# Substitutions in a nanobody designed against ribosomal protein uL18

The target was large ribosomal subunit protein uL18 from *Nitrosomonas*.

Target sequence: MLLNTKQMRLRRAKATRIKIGNSRQFRLSVHKSNNHIYAQILDPSSNRVIVSASTVEAEVKKQYPSGGTIEAAKYVGHLVAKKSIESQIYEVAFDRSGFKYHGRIKALADAARSAGMKF

Starting nanobody, numbered sequentially along the chain: QVQLVESGGGLVQAGGSLRLSCAASGFTDDLYLLAWFRRAPGKEREFVAYIVVYFDETEYTDSVKGRFTISRDHAKNTVSLQMNSLRPEDTAVYYCAKPERVNPPGYKYWGQGTRVTVSA

Folding the sequences together gives this model.
């Protein structure tokens, strides 16, 4: 095997980011670890983080002490969407950072869409 | 389609209380905003209160702070406005409203309204 699991994920994430980098859309970038999930809205011109939400934040830990769950991912998806809409960002390119679209990644994305984000 | 149905209006004496309810249907989102507006005779519609459902975040216009409480009832899937210490100037048609997105520039969906009359 030429690449380990992390290296294969990073290779997929790079390909997605090259495709997204040719657009002028804001980017909803999602990353996870065993115990946490992270979401960021990135400015397409500067690549700066505009808003973020994650299970490591104190507000989220108060509701979801265990951050590796589907319910915590849904909460983070709602939270990042609310922050994005407050910043008048409604339409994004979804960047799953090479993770498969299922489980916690899917739960976060579905929650963000149900809150009114378009991607 | 999104539908908003208000209930609980009526006639009440000054100092009294009423509880309005808004039943919201026609969408599947867990996170949404519902607001109460009111229109007194001869006046423009004004904001009263909102709740961001899911996070239970609330906001009130100054004239109702401490007297009105907006809340949700998870068991009945409704949003309520508890109006206490009512004054004649609270007389209005009360409307439930929902924006397309949480906290956008405008409210897209409106109920038919429920009349509240506060007598001296």
């Amino acid at each position: 095997m030429l690449l380990n699991t992390k290296q294969m994920r990073l290779r997929r994430a790079k390909a997605t980011r090259i495709k997204i980098g040719n657009s002028r859309q804001f980017r909803l970038s999602v990353h996870k670890s065993n115990n946490h999930i992270y979401a960021q809205i990135l400015d397409p011109s500067s690549n700066r983080v505009i808003v973020s939400a994650s299970t490591v934040e104190a507000e989220v830990k108060k509701q979801y002490p265990s951050g590796g769950t589907i319910e915590a991912a849904k909460y983070v998806g709602h939270l990042v969407a609310k922050k994005s809409i407050e910043s008048q960002i409604y339409e994004v390119a979804f960047d799953r950072s090479g993770f498969k679209y299922h489980g916690r990644i899917k739960a976060l994305a579905d929650a963000a869409r149900s809150a009114g984000m378009k991607f | 389609q999104v539908q908003l149905v208000e209930s609980g209006g009526g006639l009440v004496q000054a100092g009294g209380s009423l509880r309005l309810s808004c039943a919201a249907s026609g969408f599947t989102d867990d996170l949404y905003l519902l607001a109460w507006f009111r229109r007194a005779p001869g006046k423009e519609r004004e904001f009263v209160a909102y709740i961001v459902v899911y996070f239970d975040e609330t906001e009130y216009t100054d004239s109702v702070k401490g007297r009105f409480t907006i809340s949700r009832d998870h068991a009945k899937n409704t949003v309520s406005l508890q109006m206490n210490s009512l004054r004649p100037e609270d007389t209005a048609v009360y409307y439930c409203a929902k924006p397309e997105r949480v906290n956008p520039p405008g409210y897209k969906y409106w109920g038919q309204g429920t009349r509240v009359t506060v007598s001296a």

All structures and binding outcomes described here were predicted by computation, and none was measured.

## Round 1: L31Y

Leu31, in the binder's CDR1, lay against target His78 and Ala115 and was replaced with tyrosine. The result was a large predicted gain, and the variant became the current lead.

Tyr31 kept those partners, reached target Lys74, Ala111 and Ser114, and hydrogen-bonded to His78. Its ring probably covered this helical surface more fully while supplying a polar group that leucine lacked. The wider interface also shifted: binder Asp29 gained a hydrogen bond to target Ser114, and binder Glu57 lost its salt bridge to target Lys82.

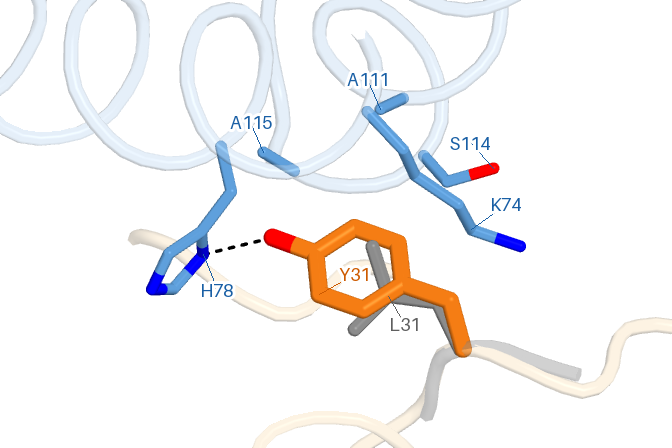
L31Y, with the old binder overlaid on the new pose, showing the old side chain in gray, the new one in orange, and target Lys74, His78, Ala111, Ser114 and Ala115 in blue. The close-ups each come from a single predicted structure, whose polar contacts are dashed; a bond that most other predictions lack is treated as absent in the text.

## Round 2: Y54D and R101Y

In the current lead, Tyr54 of CDR2 touched target Lys74, and Arg101 of CDR3 touched target Ser114 and Gly116. With aspartate at 54 and tyrosine at 101, the design ranked far worse.

The variant could not be placed reliably on the target. It had lost an aromatic ring from CDR2 and become more negatively charged, but the effects of the two substitutions could not be separated.

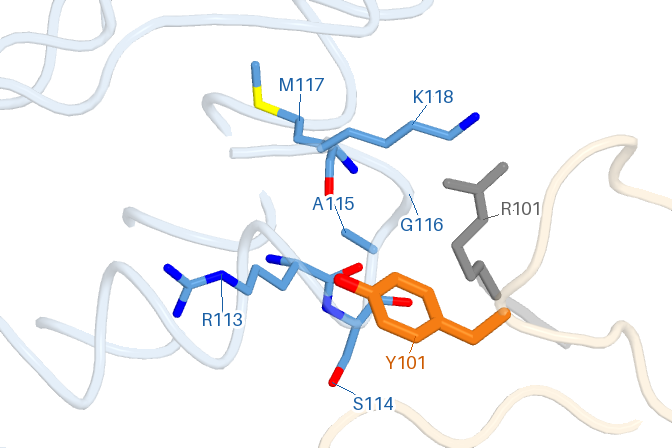
R101Y beside target Arg113 through Lys118, with the variant overlaid on the earlier pose.

## Round 3: N103M

Methionine replaced Asn103 of CDR3, which touched target Ile85 and shared a backbone hydrogen bond with target Ala115. The ranking was essentially unchanged, and the substitution was not kept.

Met103 preserved the backbone bond and lay against target His78, Lys82, Ile85 and Ala115. Elsewhere, binder Tyr54 hydrogen-bonded to target Glu71 and binder Glu57 regained its salt bridge to Lys82, while binder Phe55 lost contact with target Tyr64. These changes may have offset one another.

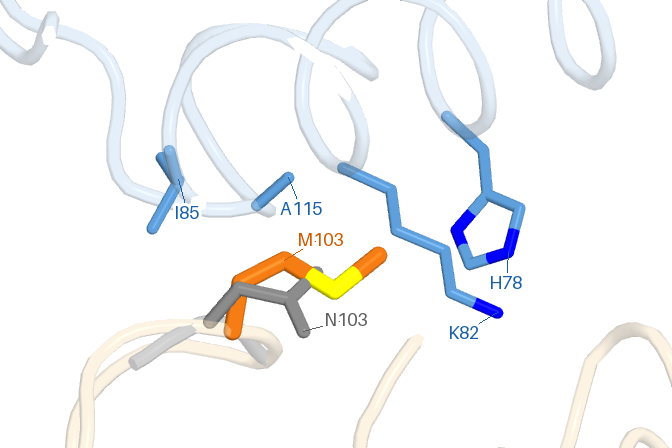
N103M with target His78, Lys82, Ile85 and Ala115.

## Round 4: F55S

Phe55 of CDR2, which sat among target Tyr64, Lys74, Tyr75 and His78, was changed to serine. This variant was a far poorer predicted binder and was set aside.

No dependable binding arrangement emerged. A small polar side chain probably could not replace the broad nonpolar face that phenylalanine presented to the target's rings and the aliphatic part of Lys74.

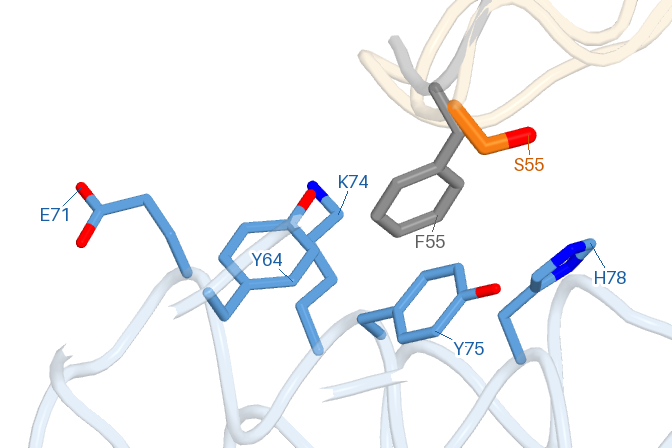
F55S near target Tyr64, Lys74, Tyr75 and His78, with the variant overlaid on the earlier pose.

## Round 5: Y31G

Glycine replaced binder Tyr31, which contacted target Lys74, His78, Ala111, Ser114 and Ala115 and hydrogen-bonded to His78. A large predicted loss followed, so tyrosine stayed.

The binder's position on the target became uncertain. Removing the side chain presumably left this patch uncovered, and glycine may also have loosened CDR1.

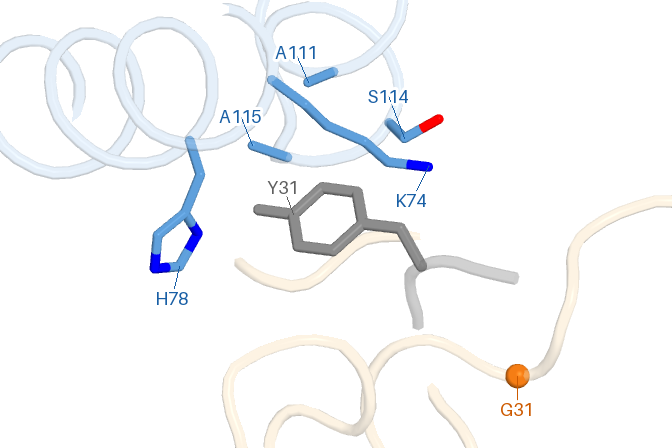
Y31G near target Lys74, His78, Ala111, Ser114 and Ala115, with the variant overlaid on the earlier pose.

## Round 6: R101K

Binder Arg101, resting against target Ser114 and Gly116, was exchanged for lysine. The variant ranked better and became the current lead.

Lys101 kept the positive charge and touched the same residues, where a target helix gave way to a loop. Its slimmer end group may have been easier to accommodate, but the contacts themselves did not explain the gain.

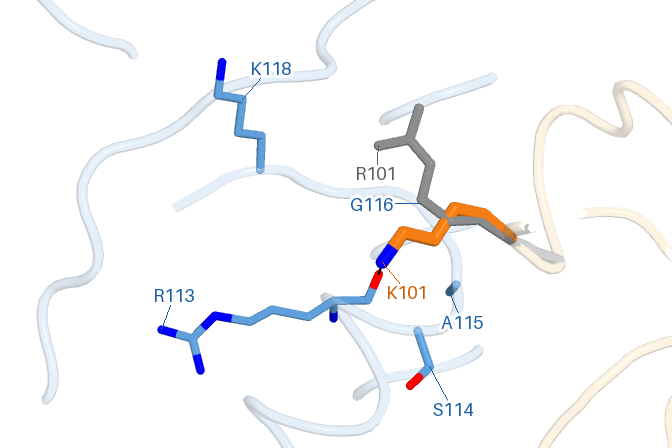
R101K with target Arg113, Ser114, Ala115, Gly116 and Lys118.

## Round 7: Y31W and N103Y

Tryptophan replaced binder Tyr31, which spanned the target surface between His78 and Ala115. Tyrosine replaced binder Asn103, which touched target Ile85 and bonded through its backbone to Ala115. Together they ranked far worse, and neither was retained.

The modelled complex was too uncertain for contacts to be assigned. Both new side chains were bulkier, so crowding was plausible, although either could have been responsible.

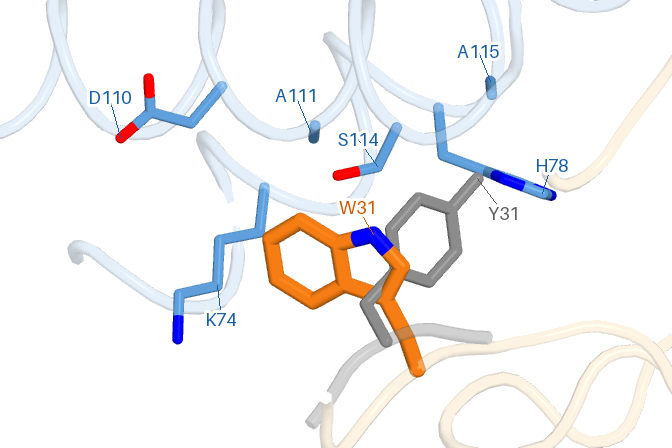
Y31W with target Lys74, His78, Asp110, Ala111, Ser114 and Ala115.

## Round 8: K101L

Binder Lys101, next to target Ser114 and Gly116, was changed to leucine. The outcome was a predicted loss, and lysine remained.

Leu101 touched the same residues, and binder Asn103 added a contact with target Ala115. A branched, wholly nonpolar side chain may have suited this serine- and backbone-lined spot less well, though no lost contact accounted for the result.

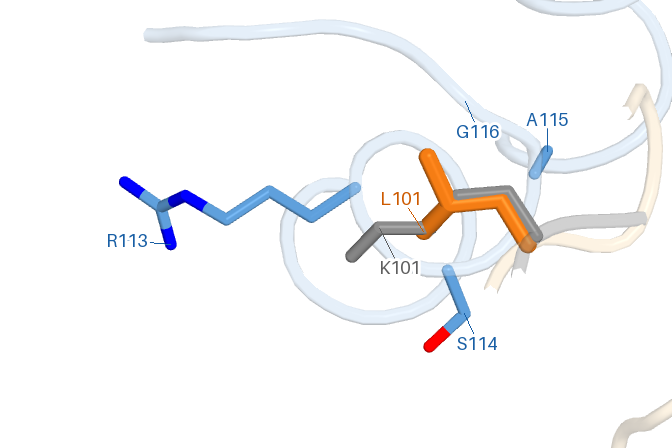
K101L with target Arg113, Ser114, Ala115 and Gly116.

## Round 9: D29L and V102A

Asp29 of CDR1 hydrogen-bonded to target Ser114, while Val102 of CDR3 shared a backbone hydrogen bond with that serine and touched target Ala115. Changing them to leucine and alanine, respectively, gave a much poorer predicted binder, which was dropped.

No reliable pose was obtained. Leucine could not reproduce aspartate's side-chain hydrogen bonding, and alanine offered less nonpolar surface than valine. Either change might have disturbed the fit around Ser114.

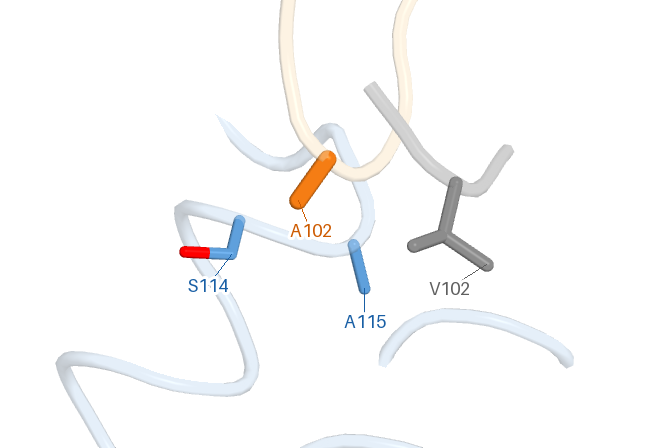
V102A beside target Ser114 and Ala115, with the variant overlaid on the earlier pose.

## Round 10: Y54W

Binder Tyr54, which leaned on target Lys74, was enlarged to tryptophan. The design ranked far worse than the current lead.

Trp54 still touched Lys74, and it also contacted and hydrogen-bonded to target Glu71. These added interactions left the loss unexplained. One possibility was that the larger ring was hard to accommodate in CDR2.

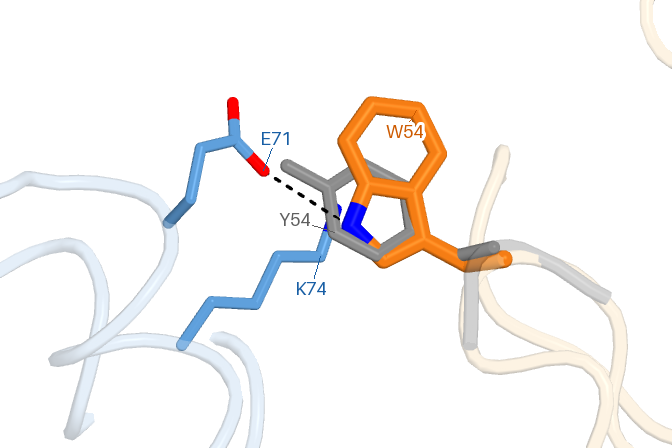
Y54W with target Glu71 and Lys74.

## Round 11: F55Y

This substitution added a hydroxyl to binder Phe55, whose ring met target Tyr64, Lys74, Tyr75 and His78. It produced a large predicted loss and was not kept.

The binder adopted a different pose, with Tyr55 against target Tyr38 and Gln40 and hydrogen-bonded to the latter. The original site may have had no room, or no suitable partner, for a hydroxyl at the tip of the ring.

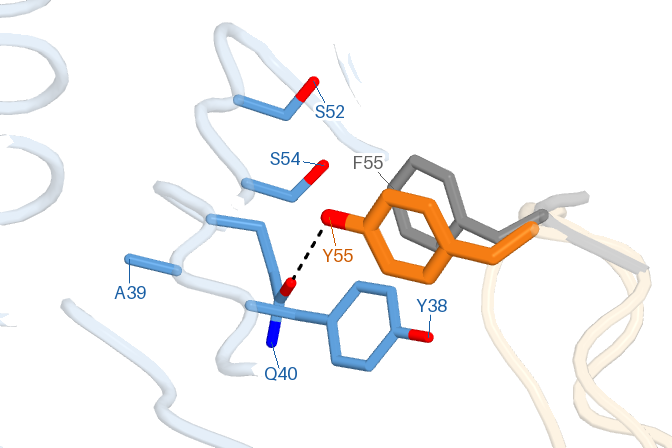
F55Y near target Tyr38, Ala39, Gln40, Ser52 and Ser54, with the old binder overlaid on the new pose.

## Round 12: K101Y

Tyrosine took the place of binder Lys101 beside target Ser114 and Gly116. The two designs ranked about equally, and the current lead kept lysine.

Tyr101 had the same partners, suggesting that a positive charge was not required here. Lysine and tyrosine both carry a polar tip on a long nonpolar body, but that could be only part of the explanation, since arginine had ranked below lysine.

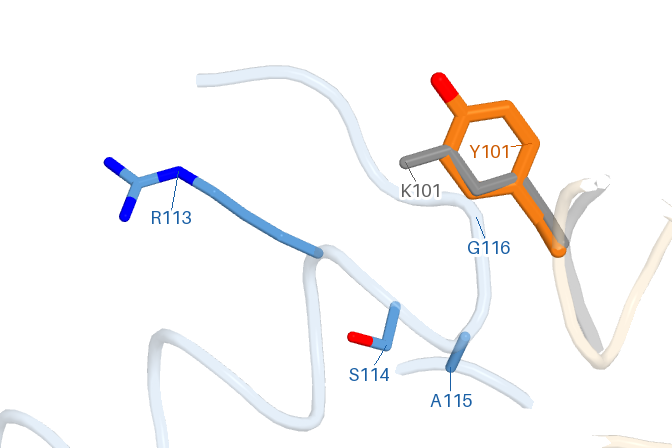
K101Y with target Arg113, Ser114, Ala115 and Gly116.

## Round 13: K101N

Binder Lys101, in contact with target Ser114 and Gly116, was shortened to asparagine. The variant was a poorer predicted binder and was not carried forward.

Asn101 touched Gly116 and hydrogen-bonded to the backbone of Ser114, but no longer rested against that serine. The new bond may not have made up for the reach of the longer side chain.

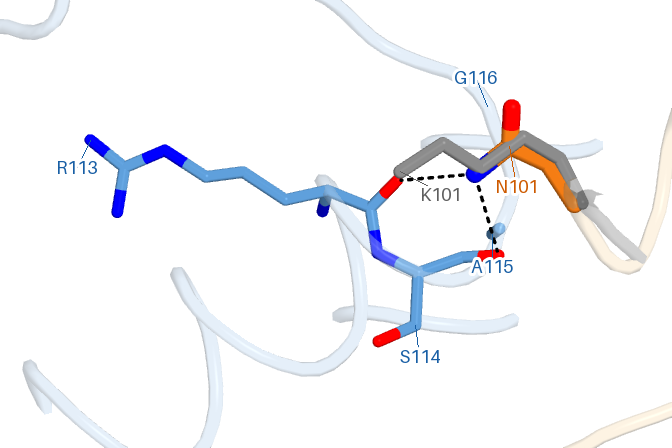
K101N with target Arg113, Ser114, Ala115 and Gly116.

## Round 14: N103M and P104G

Neighboring CDR3 residues were changed to methionine and glycine. Asn103 had touched target Ile85 and shared a backbone hydrogen bond with Ala115, and Pro104 had lain against target Ile85 and Tyr90. The pair brought a predicted gain and entered the current lead.

Met103 retained the backbone bond and reached target His78, Lys82, Ile85 and Ala115, whereas Gly104 only grazed Ala115. Removing proline may have freed the loop to seat methionine on this helical surface. N103M alone had been neutral, but in a design carrying Arg101, and P104G was not tried alone, so the gain could be assigned only to the pair.

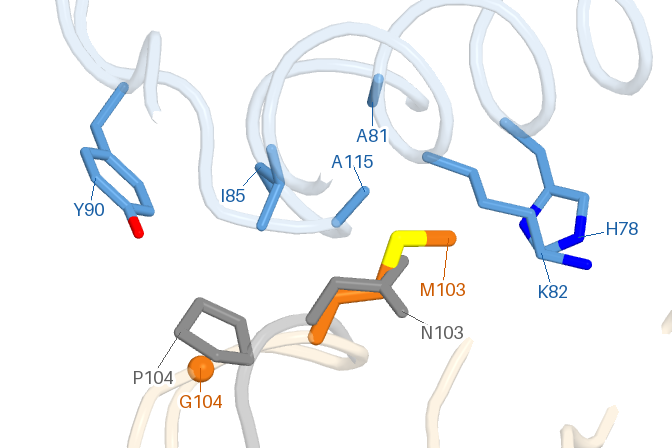
N103M and P104G with target His78, Ala81, Lys82, Ile85, Tyr90 and Ala115.

## Round 15: D30Y and Y31F

Binder Asp30, which formed a salt bridge with target Lys74, became tyrosine. Binder Tyr31, which hydrogen-bonded to target His78 and covered the adjacent surface, became phenylalanine. The combination ranked far worse and was discarded.

The prediction did not settle on a trustworthy complex. The carboxylate and hydroxyl available for these polar interactions had been removed together, so either loss, or the added bulk at 30, could have mattered.

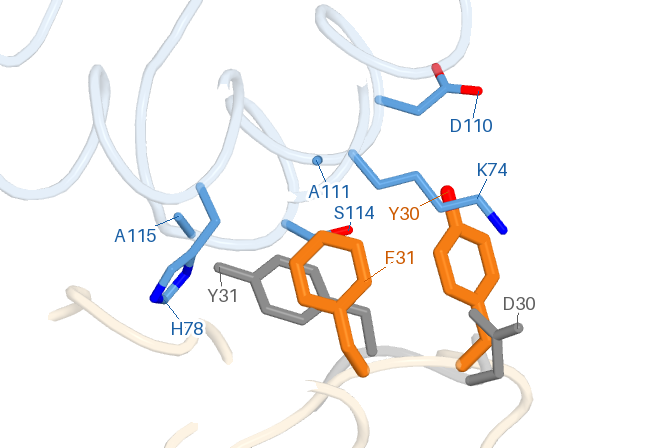
D30Y and Y31F with target Lys74, His78, Asp110, Ala111, Ser114 and Ala115.

## Round 16: E57L

In the current lead, Glu57 of CDR2 touched and hydrogen-bonded to target His78. Substituting leucine made no appreciable difference to the ranking, and glutamate was retained.

Leu57 stayed against His78 without the hydrogen bond. That bond probably contributed little, or nonpolar contact compensated for it.

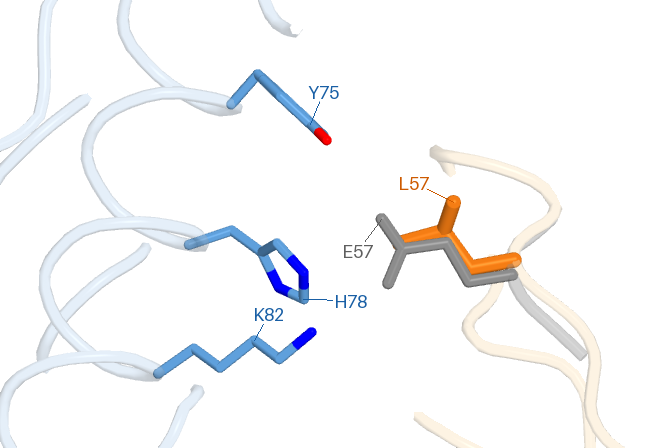
E57L with target Tyr75, His78 and Lys82.

## Round 17: K101Y and G104L

Tyrosine replaced binder Lys101, beside target Ser114 and Gly116, and leucine replaced binder Gly104, which had only marginal contact with target Ala115. The variant ranked roughly level with the current lead and did not displace it.

Tyr101 kept the same partners, while Leu104 reached target Ile85, Tyr90 and Gly116. Because K101Y alone had also been neutral, filling the space beside position 104 appeared to offer little.

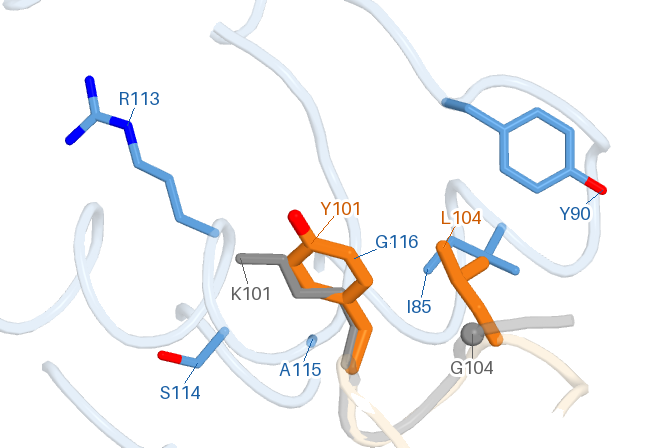
K101Y and G104L with target Ile85, Tyr90 and Arg113 through Gly116.

## Round 18: D29S and Y54D

Binder Asp29, hydrogen-bonded to target Ser114, was changed to serine, and binder Tyr54, lying against target Lys74, to aspartate. A predicted loss resulted, and neither substitution was kept.

Ser29 made no persistent target contact, while Asp54 formed a salt bridge with Lys74. Binder Val52 gained contact with target His78, but binder Glu57 and Met103 no longer rested on it, and binder Phe55 lost target Tyr64. The new charge pair apparently did not offset these losses, which could not be traced to one substitution.

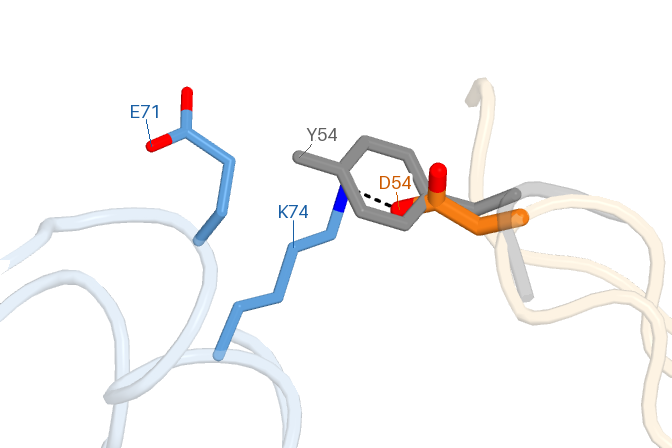
Y54D with target Glu71 and Lys74.

## Round 19: F55W

Tryptophan replaced binder Phe55 amid target Tyr64, Lys74, Tyr75 and His78. The variant was a far poorer predicted binder, leaving the current lead unchanged.

Trp55 hydrogen-bonded to Tyr64 and still touched the other partners. Binder Tyr54 gained a hydrogen bond to target Glu71, but binder Met103 lost contact with target Ile85. The larger ring may have shifted the binder at the expense of CDR3. Together with the serine and tyrosine variants, this suggested a site closely matched to phenylalanine.

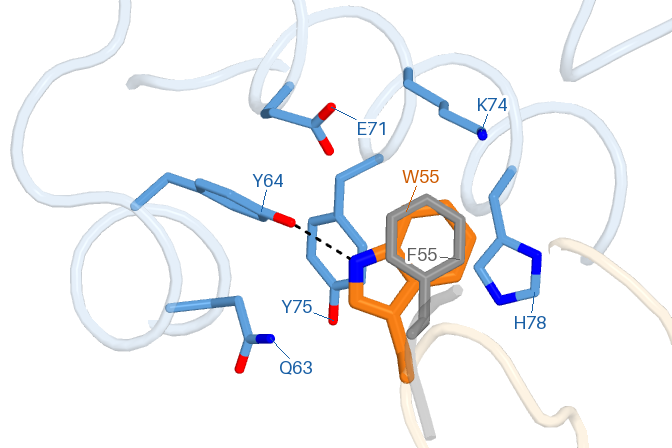
F55W with target Gln63, Tyr64, Glu71, Lys74, Tyr75 and His78.

## The design carrying L31Y, R101K, N103M and P104G

The best design overall came from round 14. It ranked far better than the starting nanobody, and its interface was predicted with confidence.

Final sequence: QVQLVESGGGLVQAGGSLRLSCAASGFTDDYYLLAWFRRAPGKEREFVAYIVVYFDETEYTDSVKGRFTISRDHAKNTVSLQMNSLRPEDTAVYYCAKPEKVMGPGYKYWGQGTRVTVSA

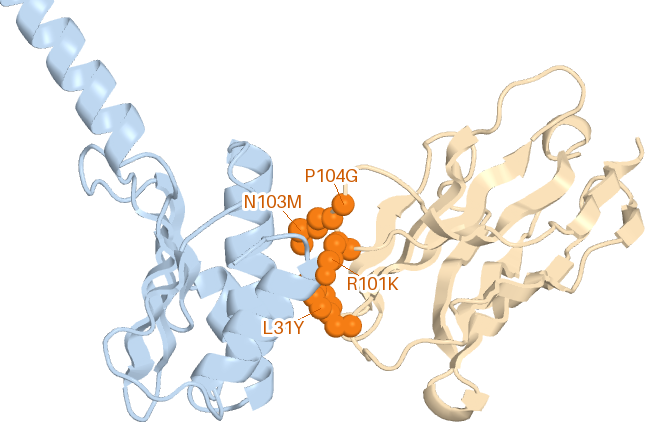
The final complex, with the target in pale blue, the binder in pale orange and the side chains that differ from the start as orange spheres.

The predictions favored a binder that covered the target's helical surface around Lys74, His78, Ser114 and Ala115 with closely fitting aromatic rings: tyrosine at binder position 31, phenylalanine at 55 and tyrosine at 54. Beside them, binder Asp30 paired with target Lys74 and binder Asp29 hydrogen-bonded to target Ser114, although neither aspartate was tested alone.

In CDR3, the favored arrangement joined the backbones of Val102 and Met103 to those of target Ser114 and Ala115, with methionine reaching target Ile85 and glycine following at 104. Lysine or tyrosine suited binder position 101 best, and leucine appeared tolerable at 57 and 104.

The predictions disfavored glycine at 31, tryptophan at 54, serine, tyrosine or tryptophan at 55, and arginine, leucine or asparagine at 101. Paired substitutions that removed Asp29, Asp30, Tyr31 or Tyr54 also ranked worse. Extra bulk or a new hydrogen bond was not by itself a reliable route to stronger predicted binding.